# Designing a minibinder against 4-aminobutyrate aminotransferase

This site on a gammaproteobacterial 4-aminobutyrate aminotransferase poses a mixed chemical problem. Exposed backbone groups need hydrogen-bond partners, while hydrophobic side chains lie beside charged ones that are costly to strip of water. Nothing here was measured experimentally; structures and binding effects are computational predictions.

Target sequence: MKDGLLAIAEKHPEIGDVRGLGAMIAIELFEDGDHNKPDAKLTAEIVARARDKGLILLSCGPYYNVLRILVPLTIEDAQIRQGLEIISQCFDEAKQ

Starting binder, 79 residues: SNSNRIFIFTDKGFIVLDPADLNQNLRFLRQAGRDFKDDPEMFEQLGRQLVLVLKKFGYKEQAKEVQKEADKILKILNQ

A model of the two together, with the target as the first chain:
């Protein structure tokens, strides 16, 4: 999961940070990747787009610009890979 | 049941639900109420998202039941 999220982050500059704490991964979103500009609006859009595809993501953080994902340390599960694909699609669709 | 699945990433794990299995969805909600007992805002978000996904996939009667259970749990968490 984390390696797949890093590949998504390479394609999307709005993803400013991908952090792992054991099995939990946090994705922090910023306007144009500017770490001084948390992007809660984009975060809410990703959550809504993922929901429309059957993926529930929870947002958090003091600026509500963080997606928190708890995953197994290996990503051999086809369902985990499907979740990653949904996330990638949501970021692709959210750009203008 | 349909081919659709509900995928949920939370602080407590990666969960896959069958939207047609109301009892499974209700058991998930009850466990989430216990897991997020000290975070009613996060529980509310999770319950709301599940209801919306169920509606999106056409399971409106199940969504009503899930909404009722989520509201009951949230009331308890806010007491």
């Amino acid at each position: 999961m984390k390696d797949g999220l890093l590949a998504i982050a390479e394609k999307h500059p709005e993803i400013g940070d991908v952090r792992g704490l054991g099995a939990m991964i946090a994705i922090e979103l910023f306007e144009d990747g500017d770490h001084n500009k948390p992007d809660a609006k984009l975060t809410a859009e990703i959550v809504a787009r993922a929901r429309d595809k059957g993926l529930i993501l929870l947002s958090c953080g003091p600026y509500y610009n963080v997606l928190r994902i708890l995953v197994p340390l290996t990503i051999e599960d086809a369902q985990i890979r499907q979740g990653l694909e949904i996330i990638s699609q949501c970021f692709d669709e959210a750009k203008q | 049941s349909n081919s659709n699945r509900i995928f949920i990433f939370t602080d407590k794990g990666f969960i896959v639900l069958d939207p047609a299995d109301l009892n499974q969805n209700l058991r998930f909600l009850r466990q989430a109420g216990r897991d997020f007992k000290d975070d009613p805002e996060m529980f509310e978000q999770l319950g709301r998202q599940l209801v919306l996904v169920l509606k999106k996939f056409g399971y409106k009667e199940q969504a009503k039941e899930v909404q009722k259970e989520a509201d009951k749990i949230l009331k308890i968490l806010n007491q």

The binder's first strand forms backbone hydrogen bonds with target Gly54, Ile56 and Leu70, and its second helix lies across target Arg51, Ile56 and Leu58. Each variant is made from the parent sequence, meaning the best design so far. Residues belong to the binder unless marked as the target's.

1. Ile6Glu greatly weakens predicted binding relative to the parent sequence. Ile6, in the first strand, rests against target Ile56, whereas the variant cannot be placed reliably. A charge beside that hydrophobic side chain is a plausible cause.

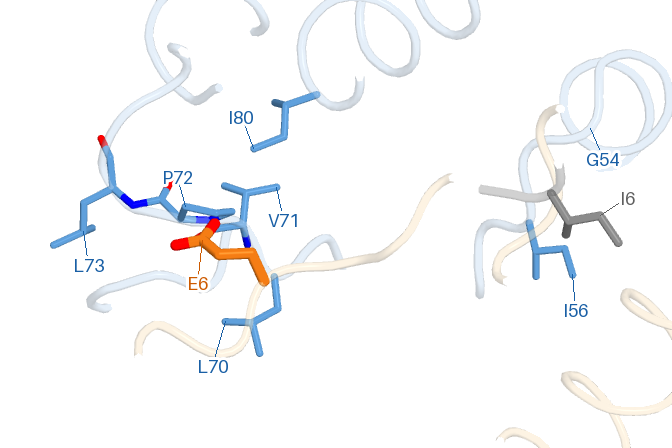
Ile6Glu overlaid on the parent's pose near target Gly54 and Ile56, with the old side chain gray, the new one orange and target residues blue. Each close-up shows one of several predicted models, with close polar atoms joined by dashes; the discussion ignores those that don't recur across predictions.

2. The Leu46Phe variant shows poorer predicted binding. Leu46, in the second helix, sits against target Leu58, which phenylalanine only grazes. The rigid ring seems to fit less well than a branched chain, although both are hydrophobic.

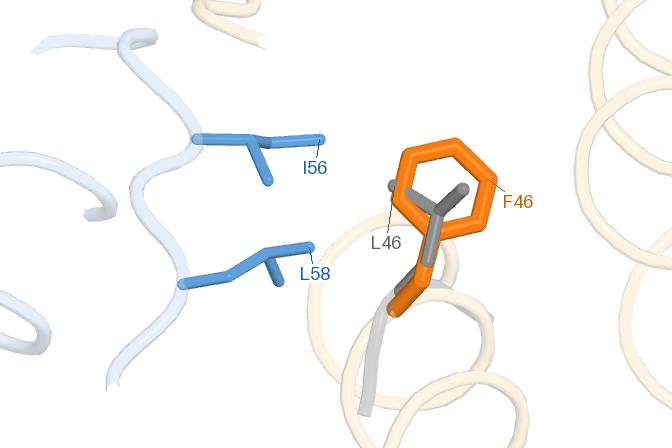
Leu46Phe with target Ile56 and Leu58.

3. For Phe14Leu with Gln49Trp, the computed verdict is strongly unfavorable. In the parent, second-strand Phe14 contacts target Gln79, while second-helix Gln49 meets target Ile56 and hydrogen-bonds to target Arg51. The variant has no dependable bound arrangement. Tryptophan may crowd a polar contact, but the two changes cannot be separated.

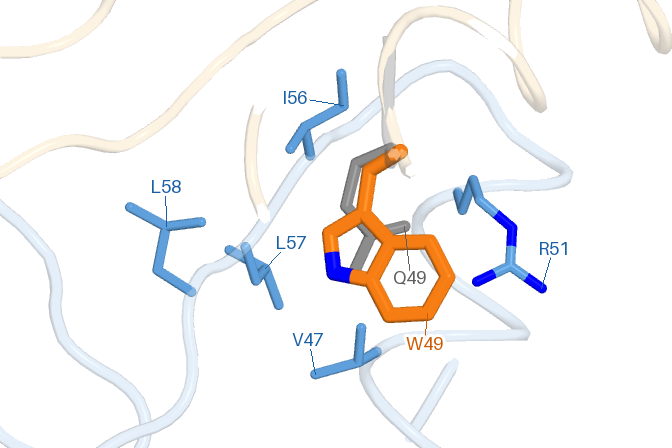
Gln49Trp with target Arg51 and Ile56.

4. Relative to the parent sequence, Leu46Arg with Gln49Met is expected to bind worse. Its placement is uncertain, so only the old contacts offer clues. Arginine would bring charge to target Leu58, and methionine lacks the amide that bonds to target Arg51. Either could account for the loss.

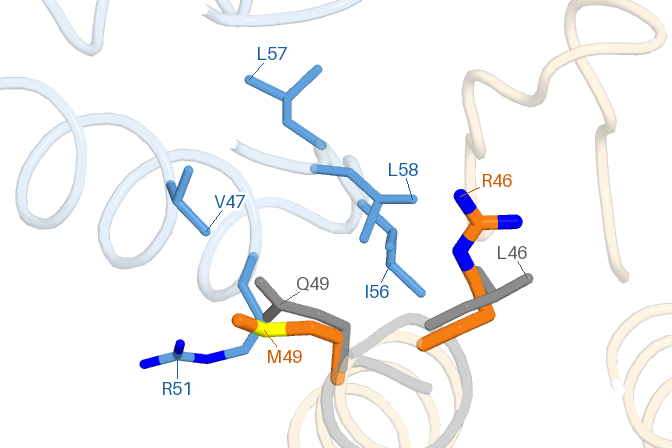
Leu46Arg and Gln49Met with target Arg51, Ile56 and Leu58.

5. Gln45Lys leaves predicted binding about unchanged. Gln45, in the second helix, lies against target Leu58 and hydrogen-bonds to the backbone of target Ser59; lysine only brushes them. Gains elsewhere, including a backbone bond from Asp11 to target Arg68, may compensate. The starting design remains the parent.

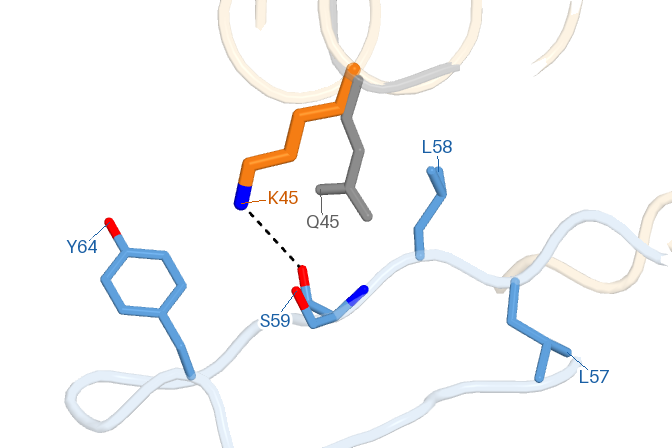
Gln45Lys with target Leu58, Ser59 and Tyr64.

6. The variant carrying Ile15Ala and Gln49Asn shows better predicted binding and becomes the parent sequence. Neither residue at second-strand position 15 holds a steady target contact. The shorter amide at 49 keeps the hydrogen bond to target Arg51 and the contact with target Ile56. Elsewhere, Asp11 reaches target Met24 and bonds to the backbone of target Arg68, Phe36 meets target Leu58, and Phe9 leaves target Val71. The binder may settle more favorably, though neither change can be credited alone.

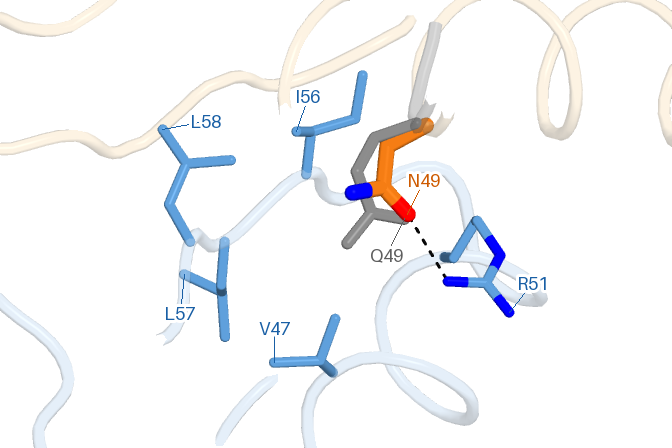
Gln49Asn with target Arg51 and Ile56.

7. For Ile8Tyr with Met42Leu, the predicted effect is strongly unfavorable. First-strand position 8 still contacts target Ile56, and second-helix Leu42 meets target Leu58 more fully than methionine does. However, the contacts just gained by Asp11 and Phe36 disappear. The bulkier tyrosine or the branched leucine may shift how the binder sits.

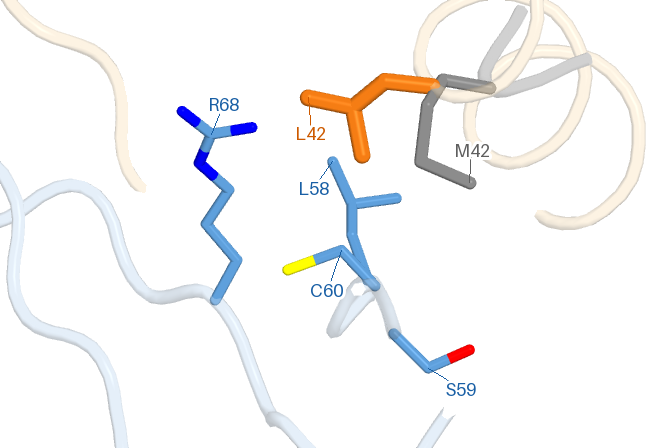
Met42Leu with target Leu58, Ser59 and Cys60.

8. Leu52Phe is expected to bind about as well as the parent sequence and is not kept. Either side chain at this second-helix position leans on target Arg51, so the ring appears to add little.

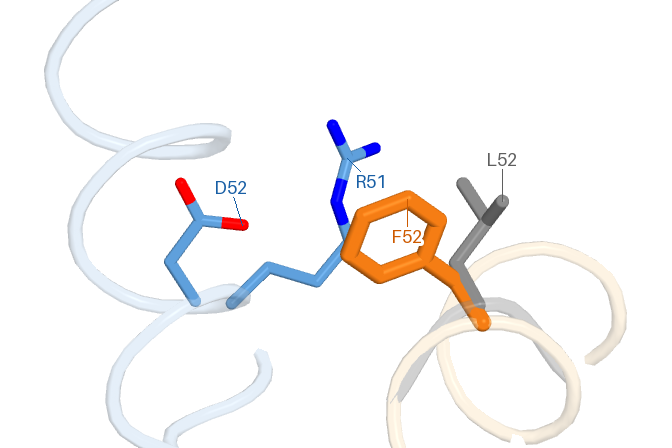
Leu52Phe with target Arg51 and Asp52.

9. Asn49Glu leaves computed binding essentially unchanged, and Asn49 stays. The hydrogen bond to target Arg51 becomes a salt bridge, Met42 gains target Cys60, and Phe36 loses target Leu58. The cost of taking water from the charges may cancel the benefit of pairing them.

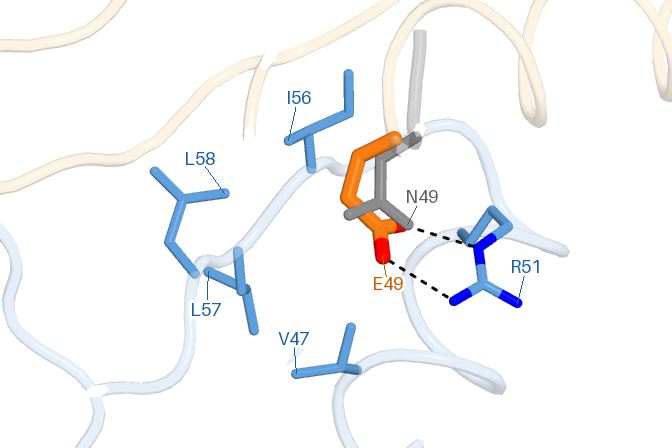
Asn49Glu with target Arg51 and Ile56.

10. The variant combining Phe14Met and Met42Gln shows better modelled binding, and both changes are carried forward. Position 14 trades target Gln79 and Ile80 for the hydrophobic patch of target Ile69, Val71, Pro72 and Ile75, which flexible methionine may follow more easily. Gln42 turns a glancing contact with target Leu58 into a fuller one and hydrogen-bonds to the backbone of target Ser59. Both look useful, but their shares are unknown.

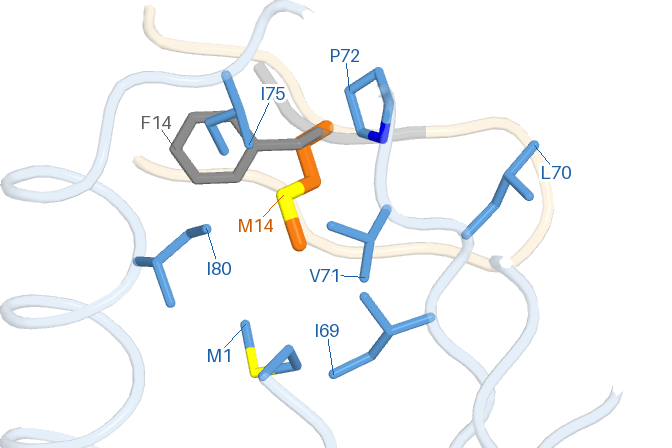
Phe14Met with target Ile69, Val71, Pro72 and Ile75.

11. For Ile6Leu with Phe9Ala, the computed verdict is unfavorable. First-strand Phe9 nestles among target Met1, Leu55, Ile69 and Gly83. Alanine keeps the backbone bond to target Ile56 but reaches only Ile69 of that group. Leu6 also loses target Ile56 and just skims target Gly54. An underfilled pocket is a likely contributor, though it is not isolated here.

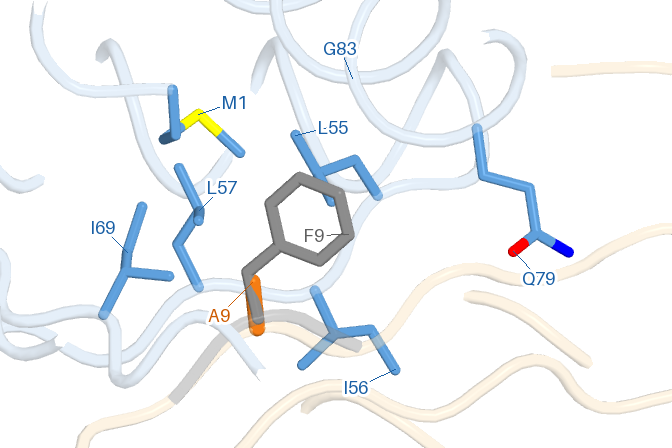
Phe9Ala with target Met1, Leu55, Ile69 and Gly83.

12. Gln45Thr is predicted to bind better than the parent sequence and is retained. Threonine stays against target Leu58 but gives up the hydrogen bonds to target Ser59. Ile6 also loses target Ile56, and Glu41 loses its hydrogen bond to target Tyr64. These contacts do not explain the gain.

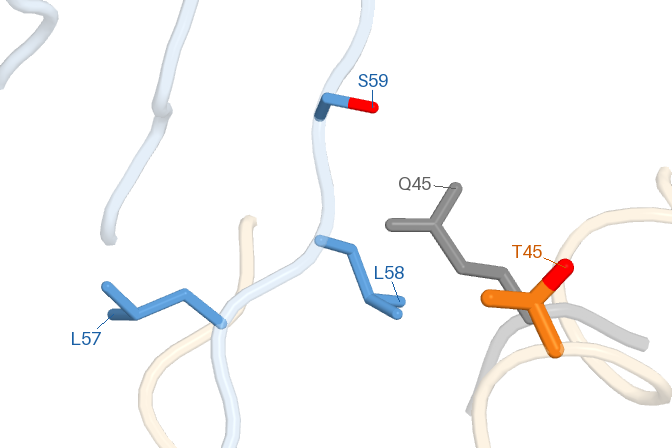
Gln45Thr with target Leu58 and Ser59.

13. Phe7Glu with Asp11Ser weakens predicted binding. Both positions keep their backbone pairing. First-strand Glu7 adds a hydrogen bond to the backbone of target Gly83 but loses the ring's contacts with target Leu55 and Gln79. In the following loop, Ser11 no longer rests against target Met24 and Arg68. Hydrogen bonds apparently do not make up for the lost packing.

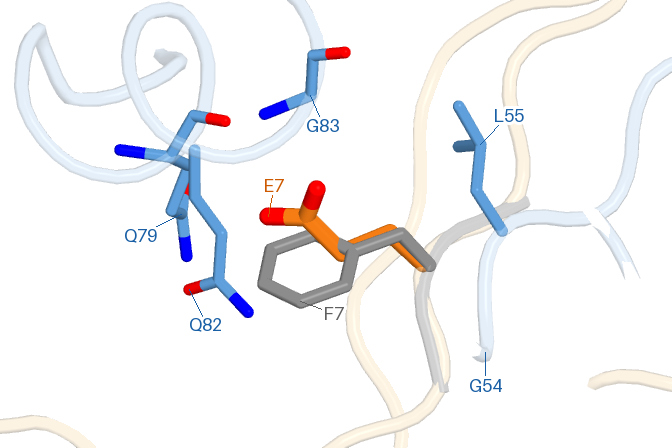
Phe7Glu with target Leu55, Gln79, Gln82 and Gly83.

14. The variant with Asp11Val and Gln42Ala shows poorer computed binding. Valine preserves the contacts with target Met24 and Arg68. Alanine loses the bond to target Ser59 and scarcely reaches target Leu58, from which Leu46 also withdraws. This points toward position 42, although removing the charge near target Arg68 may matter too.

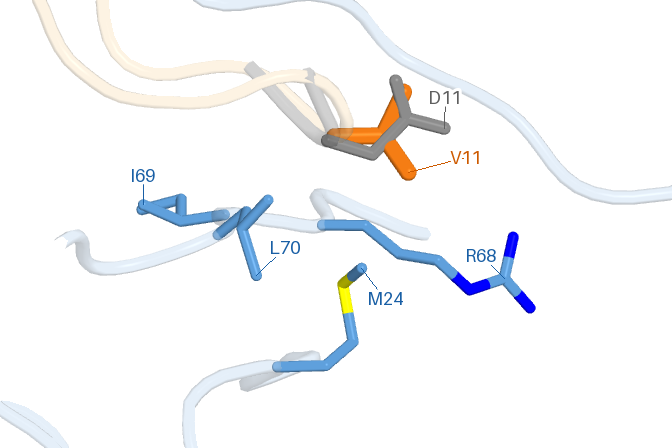
Asp11Val with target Met24 and Arg68.

15. For Phe9Leu with Leu52Phe, the prediction is unfavorable. Leu9 keeps target Leu55 and Ile69 and adds target Leu57, but loses target Met1 and Gly83. Met14 also slips away from target Ile69 and Val71. Phe52 still meets target Arg51 and is neutral alone in an earlier parent, so the smaller side chain at 9 is the likelier cause.

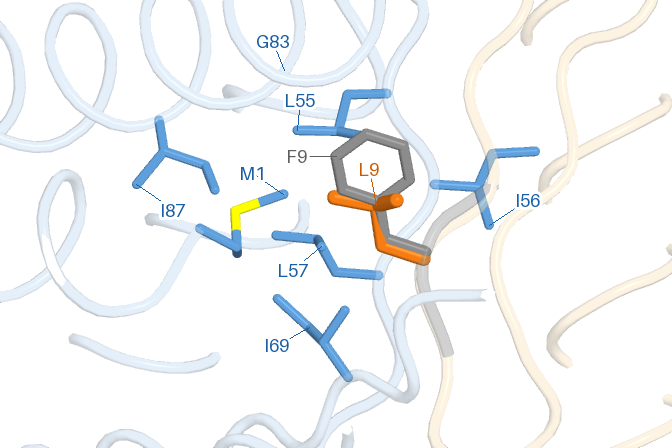
Phe9Leu with target Met1, Leu55, Leu57 and Ile69.

16. Relative to the parent sequence, Asp11Pro with Leu52Glu is expected to bind worse. Proline touches target Leu58 and Arg68 but loses target Met24 and the backbone bond to target Arg68, consistent with its lack of an amide hydrogen. Leu46 also leaves target Leu58. A new salt bridge from Glu52 to target Arg51 does not rescue the pair.

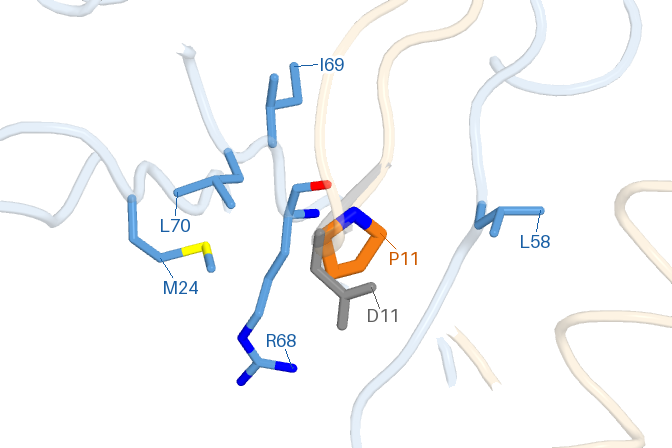
Asp11Pro with target Met24, Leu58 and Arg68.

17. Met14Thr with Lys56Asn weakens modelled binding. Threonine contacts target Ile80 in place of the patch that methionine covers. In the second helix, Lys56 lies against target Asp52, which the shorter, neutral asparagine hardly reaches. Lost reach at either position could be responsible, despite added hydrophobic contacts from Phe7 and Phe9.

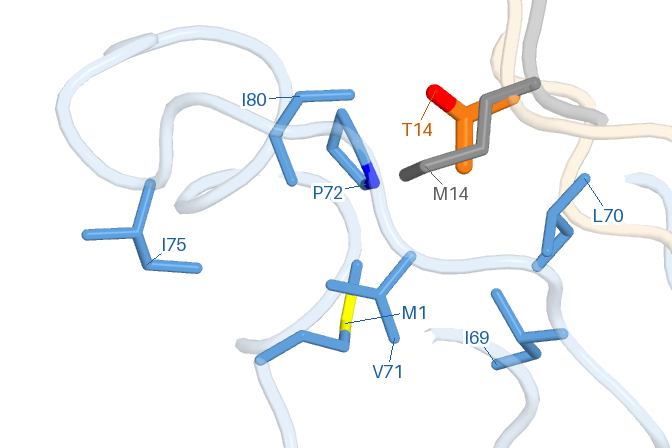
Met14Thr with target Ile69, Val71, Pro72, Ile75 and Ile80.

The best design is variant 12, which carries Phe14Met, Ile15Ala, Met42Gln, Gln45Thr and Gln49Asn. It is predicted to bind far better than the starting design, and its interface is modelled with confidence.

Final sequence: SNSNRIFIFTDKGMAVLDPADLNQNLRFLRQAGRDFKDDPEQFETLGRNLVLVLKKFGYKEQAKEVQKEADKILKILNQ

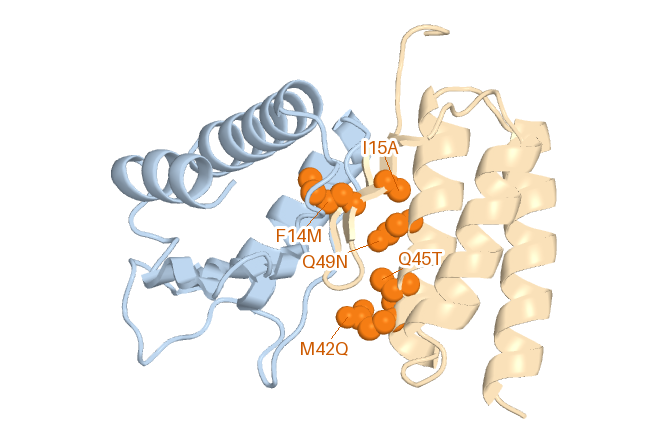
The final complex, with the target pale blue, the binder pale orange and side chains that differ from the start as orange spheres.

The predictions favor a binder that pairs its backbone with the target and fills the adjacent hydrophobic surfaces. Phe7, Phe9, Thr10 and Asp11 supply backbone bonds to target Gly54, Ile56, Leu70 and Arg68. The favored side chains are aromatic at 7 and 9, aspartate at 11, and long and nonpolar at 14, toward target Val71 and Pro72. These preferences rest on paired changes and remain tentative.

Along the second helix, the models favor Gln42, a compact Thr45 and an aliphatic Leu46 around target Leu58, with Gln42 bonding to the backbone of target Ser59. Position 49 suits a hydrogen-bond acceptor for target Arg51, with asparagine and glutamate faring alike, and position 52 accepts leucine or phenylalanine. The predictions argue against glutamate at 6 and phenylalanine at 46. Less directly, they discourage extra bulk at 8 or 49, charge at 7 or 46, proline at 11, and smaller side chains at 9, 14 or 42.